# A helical minibinder against a strand-and-helix surface

The binder covers a patch of the target where β-strands lie beside a helix. The strands present leucine, proline and phenylalanine among arginines and acidic residues, while the helix presents phenylalanine and isoleucine beside polar amides. The target is a dinitrogenase iron-molybdenum cofactor biosynthesis domain-containing protein from Eggerthellaceae.

Target sequence: MRIAVASEGLDVSSHFGCCTNFNFYQVENGELVDSRNLPSQGHLCGSQANFLRQIEVKVLLCGTISEKDAESMKAAGITVVQGAEGRAITAADNYLKQASAEELAALG

Starting binder, 93 residues: SEELKEIVKELIKLLKDAEEIGIKEGFDSPESQKINSRIFYLMAEYLKQKGDEELENLSKELIDIFFSRDFNERLDEYYEVIKKIRKRLKELL

The predicted pose of the binder on its target:
Amino acid sequence: MRIAVASEGLDVSSHFGCCTNFNFYQVENGELVDSRNLPSQGHLCGSQANFLRQIEVKVLLCGTISEKDAESMKAAGITVVQGAEGRAITAADNYLKQASAEELAALG
Amino acid sequence: SEELKEIVKELIKLLKDAEEIGIKEGFDSPESQKINSRIFYLMAEYLKQKGDEELENLSKELIDIFFSRDFNERLDEYYEVIKKIRKRLKELL
Repeated sequence: MRIAVASEGLDVSSHFGCCTNFNFYQVENGELVDSRNLPSQGHLCGSQANFLRQIEVKVLLCGTISEKDAESMKAAGITVVQGAEGRAITAADNYLKQASAEELAALG
Repeated sequence: SEELKEIVKELIKLLKDAEEIGIKEGFDSPESQKINSRIFYLMAEYLKQKGDEELENLSKELIDIFFSRDFNERLDEYYEVIKKIRKRLKELL
């Protein structure tokens, strides 16, 4: 299971719709075990939610996000966490430290 | 549909370019990563609109290899799956 961070390089993007790339973090036993980066396709044809779902993203961390985009993520089974800032990896780490046992079990 | 055919045609070209550009410029190059991202995006669009069990399994395999911790040792395997996807897409044209 993976966490995605809507990013500008290695930092959280202030707004999901403007992100240049995603940092993806693999989660095993409540810990970040690996990372990958992919350029964003922006909001071109199709839905970013479908792309993230196919990559098995369960949690999206972002700064702000439109209501429409947030609803699309929820419809795809992706939990949206707003208000992230700073380094992408730190935001992902903080999420894991604060996540409940139930939330961690959902990540697998 | 004509939209699905255009997606397939673009994917076939991207899948060919993925290995060629990866060898020429390196897998981690900006252009190689743009190609990989576009492949994942278009595969997700195609599978959303028209299911295909073989492509779905191959897409999952490709993603699993791409995100594996030992990817550098599995690059040949990645491009073999690329070739299988390309072959299946040609059958669907």

The binder meets this surface mainly through helices 2 and 3 and the loop that follows. All structures and outcomes here come from computational prediction, and real binding may differ. Each variant is compared with the parent sequence, meaning the best design so far, and its changes are carried forward only where stated.

## 1. Q33W

Binder Gln33, in helix 2, rests against target Pro39. Q33W probably impairs binding severely. The variant cannot be placed reliably on the target, perhaps because the bulky indole fits poorly beside the strand.

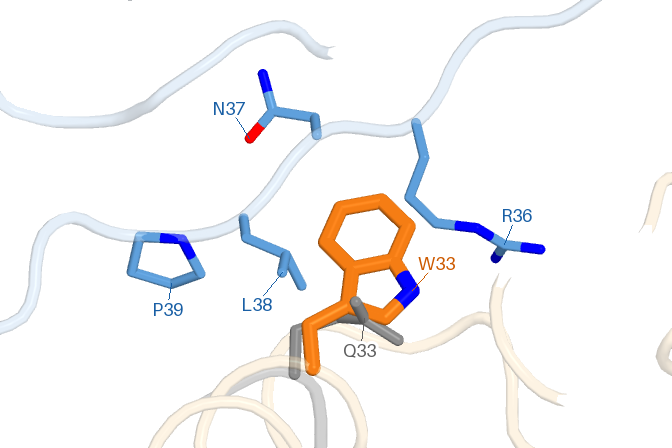
Q33W near target Arg36, Asn37, Leu38 and Pro39, with the old side chain gray, the new one orange and target residues blue. Each close-up shows one of several predicted models, with close polar atoms joined by dashes; the text counts only contacts that most of the models share.

## 2. Q33Y

Tyrosine now replaces the same glutamine beside target Pro39. Q33Y is predicted to be highly unfavorable for binding. Again no dependable complex emerges, which suggests that large aromatic rings suit this position poorly.

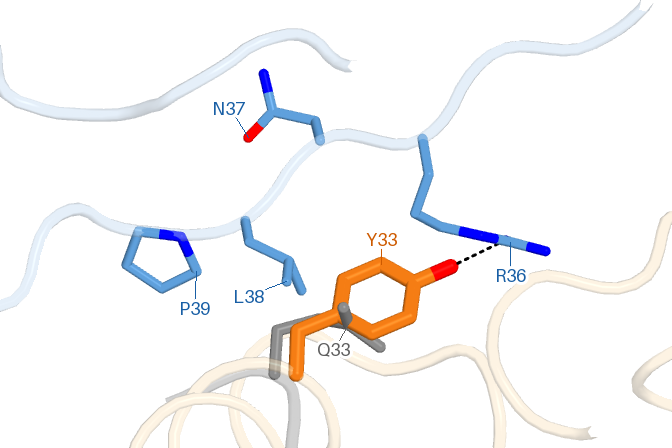
Q33Y beside target Arg36 through Pro39.

## 3. S37F and K48L

Binder Ser37 contacts target Leu38 and hydrogen-bonds to target Gln41 and the Pro39 backbone, while binder Lys48 meets target Asn50. Swap in S37F and K48L, and the design ends up a much weaker predicted binder. Its placement is uncertain. Phenylalanine may crowd a close polar contact, though either change could be responsible.

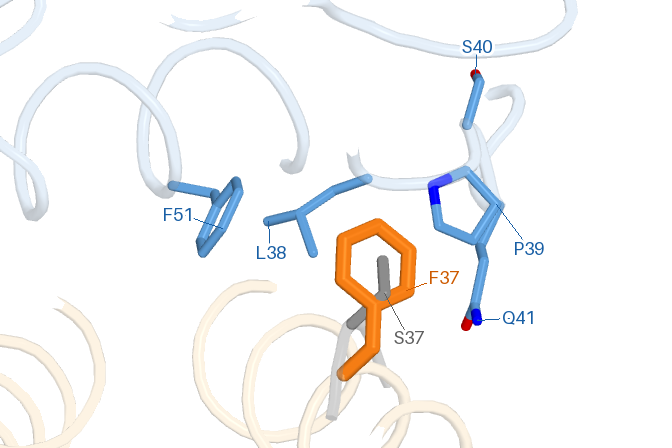
S37F with target Leu38, Pro39, Gln41 and Phe51.

## 4. K60G, F66L and F71H

Binder Phe66 lies against target Arg36 and Leu38, with a backbone hydrogen bond to that arginine. Binder Lys60 and Phe71 only graze target Glu56 and Arg36, respectively. Bearing K60G, F66L and F71H, the binder is expected to bind far less strongly. No clear binding mode remains. Lost aromatic packing and a helix loosened by glycine are both plausible causes.

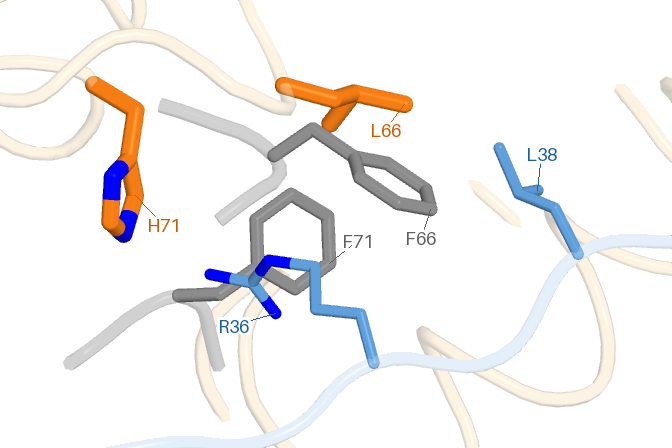
F66L and F71H near target Arg36 and Leu38.

## 5. L47Y and F67V

Binder Leu47 brushes target Gln54, whereas binder Phe67 nestles among target Arg2, Phe24, Arg36 and Ile55. Together, L47Y and F67V probably impair binding greatly. The modelled complex is unreliable. Valine may be too short to fill the ring's place, although its effect is not isolated.

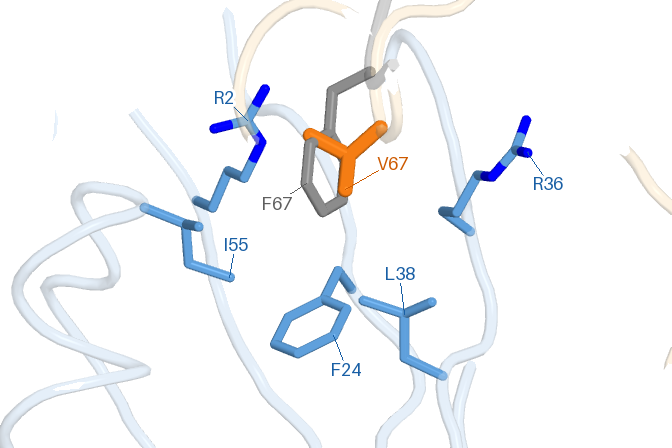
F67V among target Arg2, Phe24, Arg36 and Ile55.

## 6. I63V and F71L

Binder Ile63 makes marginal contact with target Arg2, Gln54 and Ile55, as binder Phe71 does with target Arg36. The combination of I63V and F71L is predicted to be highly favorable for binding, and both enter the parent sequence.

Val63 settles against target Ile55, while Leu71 stays peripheral. Elsewhere, binder Tyr41 gains packing and a hydrogen bond with target Gln48, and binder Ser59 hydrogen-bonds to target Gln54. Smaller side chains may let the helices seat better, but neither change can be credited alone.

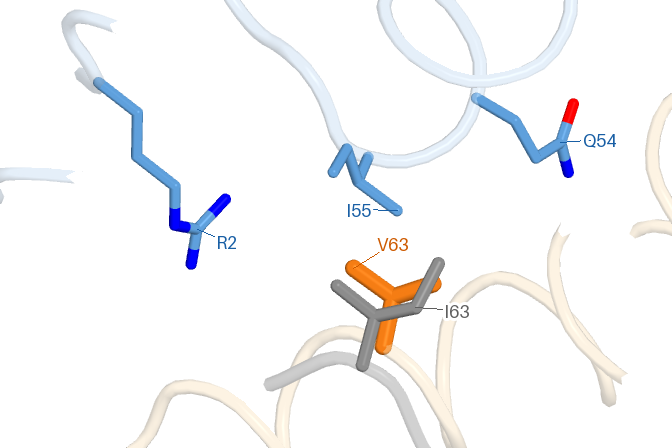
I63V near target Arg2, Gln54 and Ile55.

## 7. N36L

Binder Asn36, in helix 2, has no lasting contact with the target. Swap in N36L and the design ends up a stronger predicted binder, becoming the parent sequence.

Leu36 just reaches target Leu38, and binder Gln33 gains a hydrogen bond to the backbone of target Asn37. With so little direct contact, part of the benefit may come from leucine's greater preference for helices.

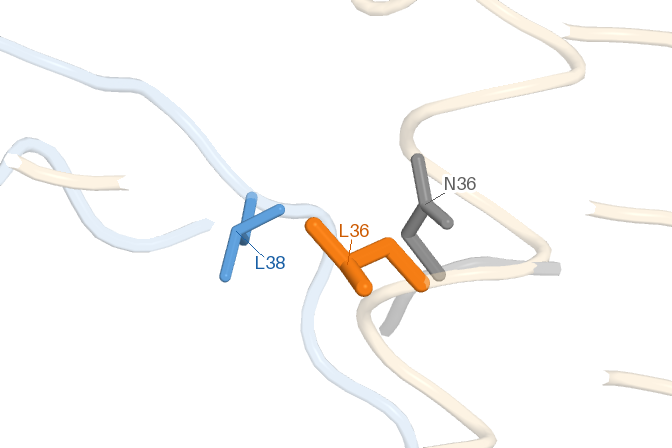
N36L beside target Leu38.

## 8. Q33F

Binder Gln33 now hydrogen-bonds to the backbone of target Asn37. Bearing Q33F, the binder is predicted to bind less strongly. The ring meets target Leu38 but cannot make that bond, and binder Ala44 loses its backbone hydrogen bond to target Asn50. Accommodating a ring may shift helix 2.

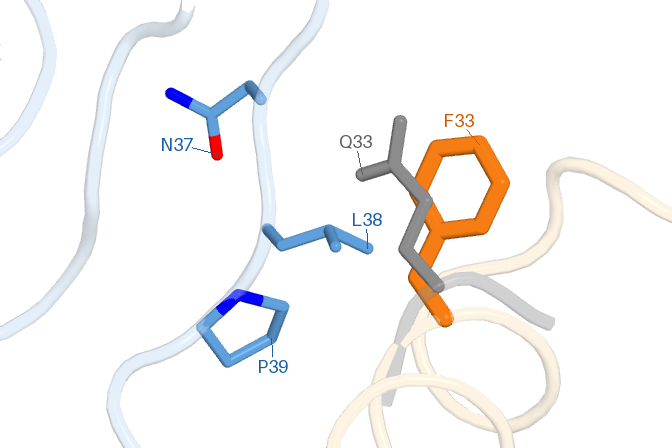
Q33F with target Asn37, Leu38 and Pro39.

## 9. Y41I and F67W

Binder Tyr41 contacts target Gln41, Gln48 and Phe51, hydrogen-bonding to Gln48 and the Gln41 backbone. Binder Phe67 sits among target Arg2, Phe24, Arg36 and Ile55. Y41I with F67W probably impairs binding severely.

Ile41 loses the tyrosine's hydrogen bonds, while Trp67 extends to target Tyr25 and Gln26 and bonds to the Ile55 backbone. Contacts come and go along helix 2, suggesting a shifted fit whose gains do not repay its losses.

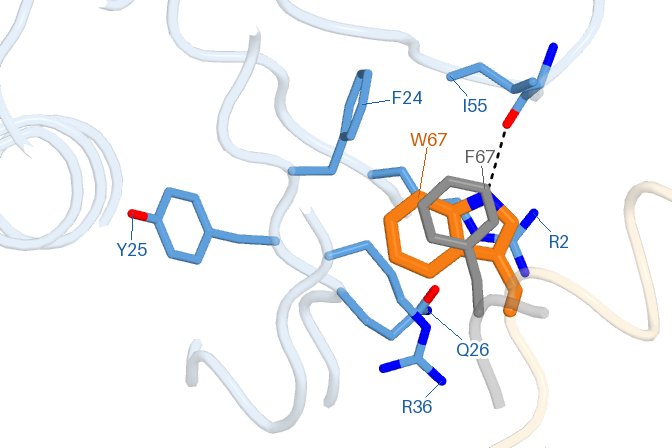
F67W among target Arg2, Phe24, Tyr25, Gln26, Arg36 and Ile55.

## 10. Y41S

Here binder Tyr41, which spans target Gln41, Gln48 and Phe51, changes alone. Y41S is computed to be unfavorable for binding. Serine finds other partners, touching target His43 and hydrogen-bonding to target Ser47 and the Leu44 backbone, but binder Gln33 and Ala44 lose hydrogen bonds. A hydroxyl apparently cannot replace the ring's reach and packing.

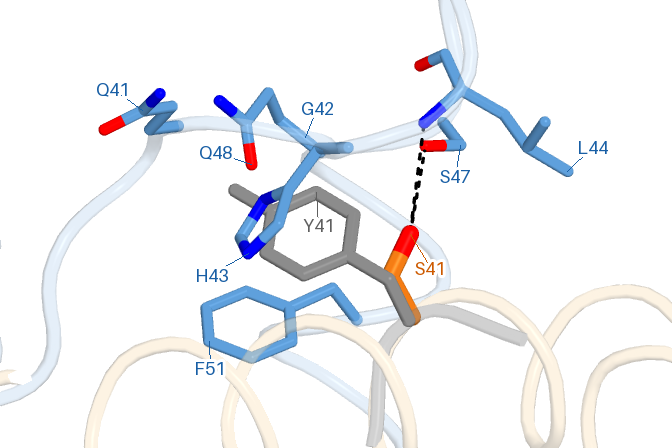
Y41S with target Gln41, His43, Leu44, Ser47, Gln48 and Phe51.

## 11. R69V

Binder Arg69, in the loop, forms a salt bridge with target Glu28 and contacts target Val33 and Asp34. Swap in R69V and predicted binding ends up much like that of the parent sequence, which is retained. Valine keeps only the Asp34 contact. The bridge may be worth little because water competes for both charges.

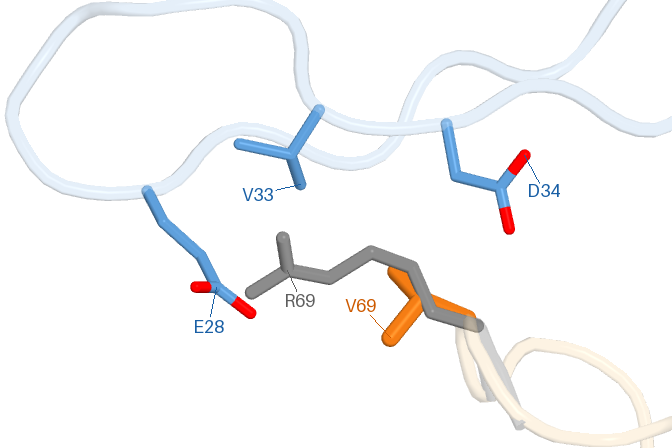
R69V near target Glu28, Val33 and Asp34.

## 12. F67D

Binder Phe67 lies against target Phe24 and Ile55, flanked by target Arg2 and Arg36. Bearing F67D, the binder is expected to bind far less strongly. It has no trustworthy placement. Despite the arginines, this site seems to need nonpolar bulk, which a short carboxylate cannot supply.

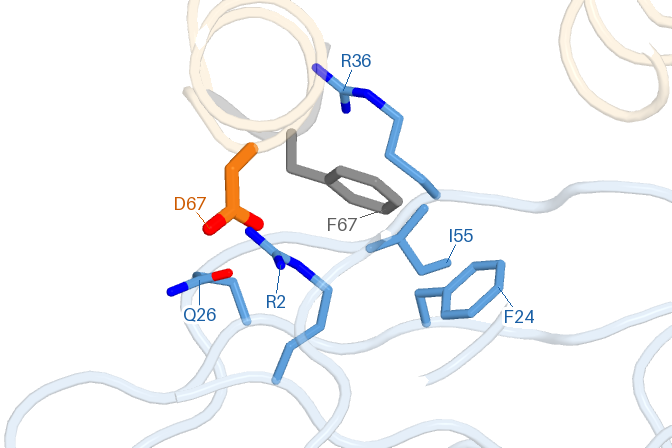
F67D laid onto the parent's pose, near target Arg2, Phe24, Arg36 and Ile55.

## 13. S37A, L42P and F67M

Binder Ser37 touches target Pro39 and hydrogen-bonds to its backbone, binder Leu42 meets target Cys45, and binder Phe67 occupies the site around target Phe24. Together, S37A, L42P and F67M probably impair binding greatly. No convincing complex forms in the prediction. Proline may disrupt helix 2, though losing the hydroxyl or the ring could also matter.

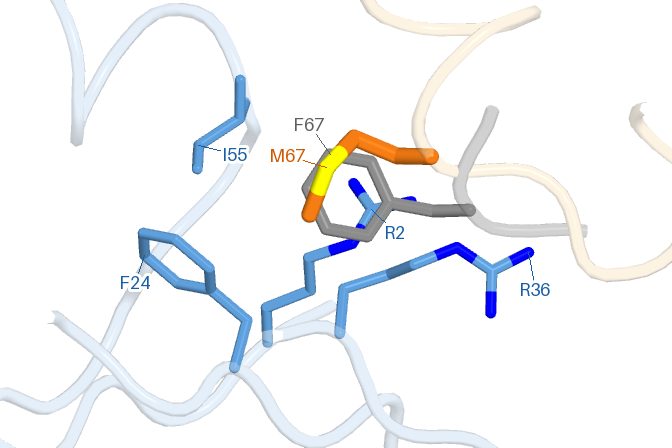
F67M among target Arg2, Phe24, Arg36 and Ile55.

## 14. S37L, F67E and S68D

Binder Ser37 bonds to target Pro39, binder Phe67 adjoins target Phe24, and the backbone of binder Ser68 hydrogen-bonds to target Arg36. The set S37L, F67E and S68D is predicted to be highly unfavorable for binding. The new contacts cannot be established. An acid at binder position 67 may again be costly, but the other changes could contribute.

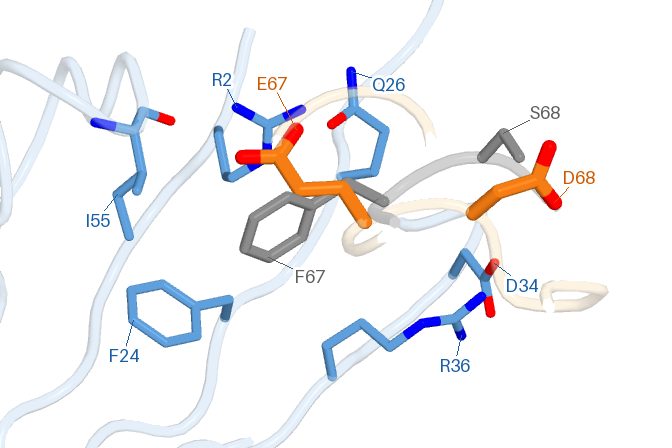
F67E and S68D laid onto the parent's pose, near target Arg2, Phe24, Asp34 and Arg36.

## 15. S37N and A44W

Both original binder residues are small: Ser37 sits against target Pro39, and Ala44 against target Asn50 and Gln54. Swap in S37N and A44W, and the design ends up a far weaker predicted binder. Its position on the target is unresolved. Added bulk at either site may hold helix 2 away from the surface.

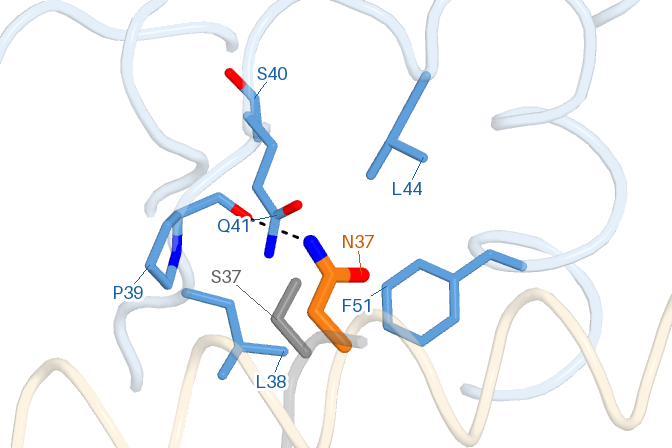
S37N near target Leu38, Pro39, Gln41 and Phe51.

## 16. E56K

Binder Glu56, in helix 3, only skims target Gln54. Bearing E56K, the binder is expected to bind with about unchanged strength, and the parent sequence stands. Lysine makes no persistent target contact, which may explain why reversing the charge matters so little.

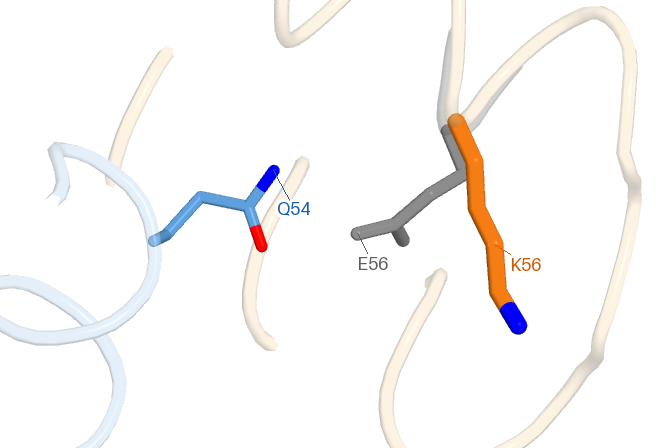
E56K near target Gln54.

## 17. Y41F, V63I and R69K

Binder Tyr41 hydrogen-bonds to target Gln41 and Gln48, binder Val63 meets target Ile55, and binder Arg69 pairs with target Glu28. Combined, Y41F, V63I and R69K probably impair binding severely.

Phe41 touches target Gln41, Leu44 and Ser47 without hydrogen bonds. Ile63 and Lys69 make only glancing contacts, and binder Gln33, Phe40 and Ser59 lose interactions too. Since binder position 69 tolerates valine, the missing hydroxyl and the restored isoleucine are the likelier causes.

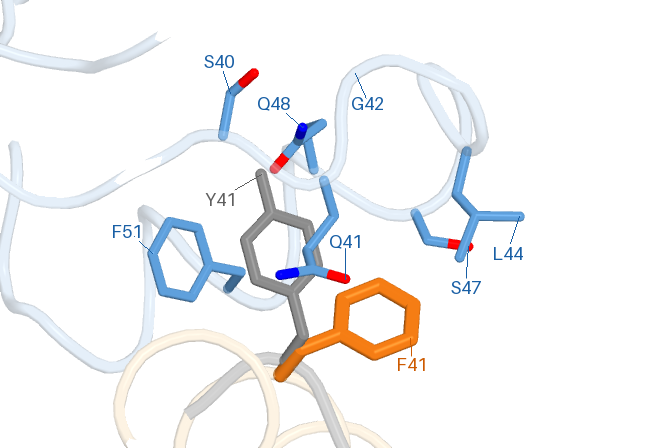
Y41F with target Gln41, Leu44, Ser47, Gln48 and Phe51.

## 18. Q33L, K34E and Q49K

Binder Gln33 bonds to the backbone of target Asn37, binder Lys34 grazes target Pro39 and Gln41, and binder Gln49 has no regular target partner. The set Q33L, K34E and Q49K is predicted to be favorable for binding, and all three join the parent sequence.

Leu33 lies against target Leu38, Glu34 contacts target Pro39 and hydrogen-bonds to target Gln41, and Lys49 remains unengaged. Binder Tyr41 adds contacts with target Ser40 and Cys45, and binder Glu56 bonds to target Gln54. Leucine may fit where rings do not, but the contributions cannot be separated.

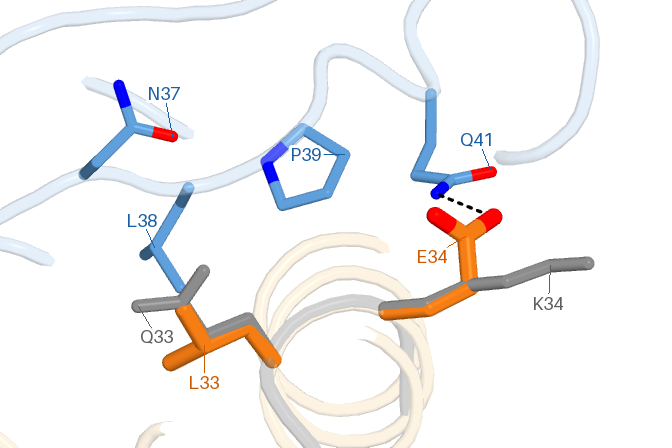
Q33L and K34E beside target Asn37, Leu38, Pro39 and Gln41.

## 19. Y41P

Binder Tyr41 now touches target Ser40, Gln41, Cys45, Gln48 and Phe51, with its hydrogen bonds intact. Swap in Y41P and the design ends up a much weaker predicted binder. Proline keeps only the Phe51 contact, and binder Glu34 and Ser37 lose interactions with the target strand. It probably distorts helix 2 as well as removing an anchor.

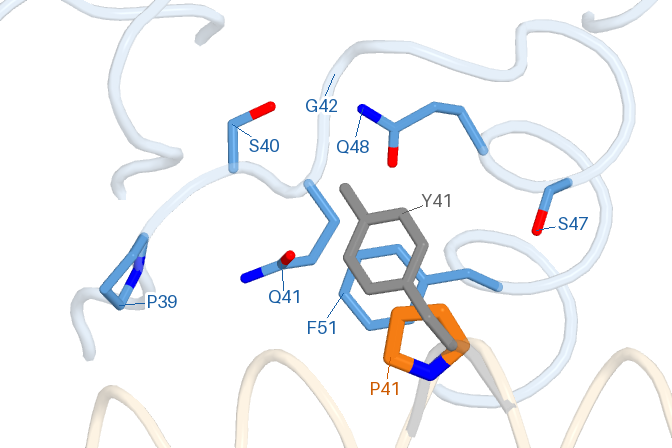
Y41P near target Ser40, Gln41, Gln48 and Phe51.

## What the target wants from a binder

The best design overall is variant 18, which carries Q33L, K34E, N36L, Q49K, I63V and F71L. Its interface is modelled with confidence, and it is predicted to bind far better than the starting design.

Final sequence: SEELKEIVKELIKLLKDAEEIGIKEGFDSPESLEILSRIFYLMAEYLKKKGDEELENLSKELVDIFFSRDLNERLDEYYEVIKKIRKRLKELL

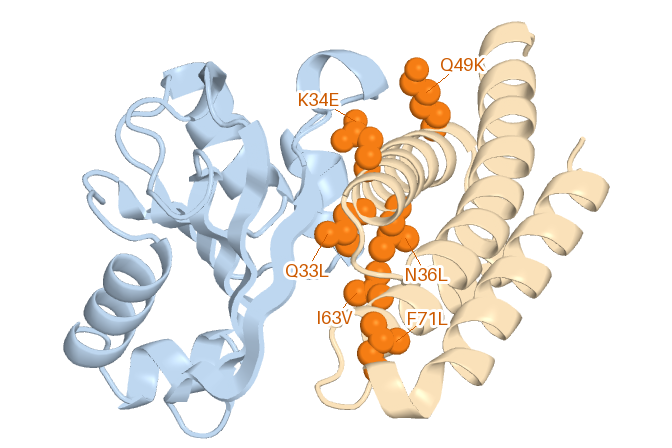
The final complex, with the target pale blue, the binder pale orange and side chains that differ from the start as orange spheres.

The predictions favor two aromatic anchors on the binder. Tyrosine at position 41 combines packing against target Phe51 with hydrogen bonds to target Gln41 and Gln48. Phenylalanine at 67 fills the site bounded by target Arg2, Phe24, Arg36 and Ile55. Every variant replacing either fares worse. Binder Phe40 and Phe66 also cover target Leu38, though neither is tested alone.

Around these anchors, the predictions favor a close fit: serine at binder position 37, alanine at 44, and valine at 63 together with leucine at 71, all judged from combined changes. Leucine at 36 helps by itself, while leucine at 33 and glutamate at 34 belong to a favorable group. Binder positions 56 and 69 appear more tolerant.

The predictions argue against aromatic rings at binder position 33, acids at 67, proline within helix 2 and, less certainly, extra bulk at 37 or 44.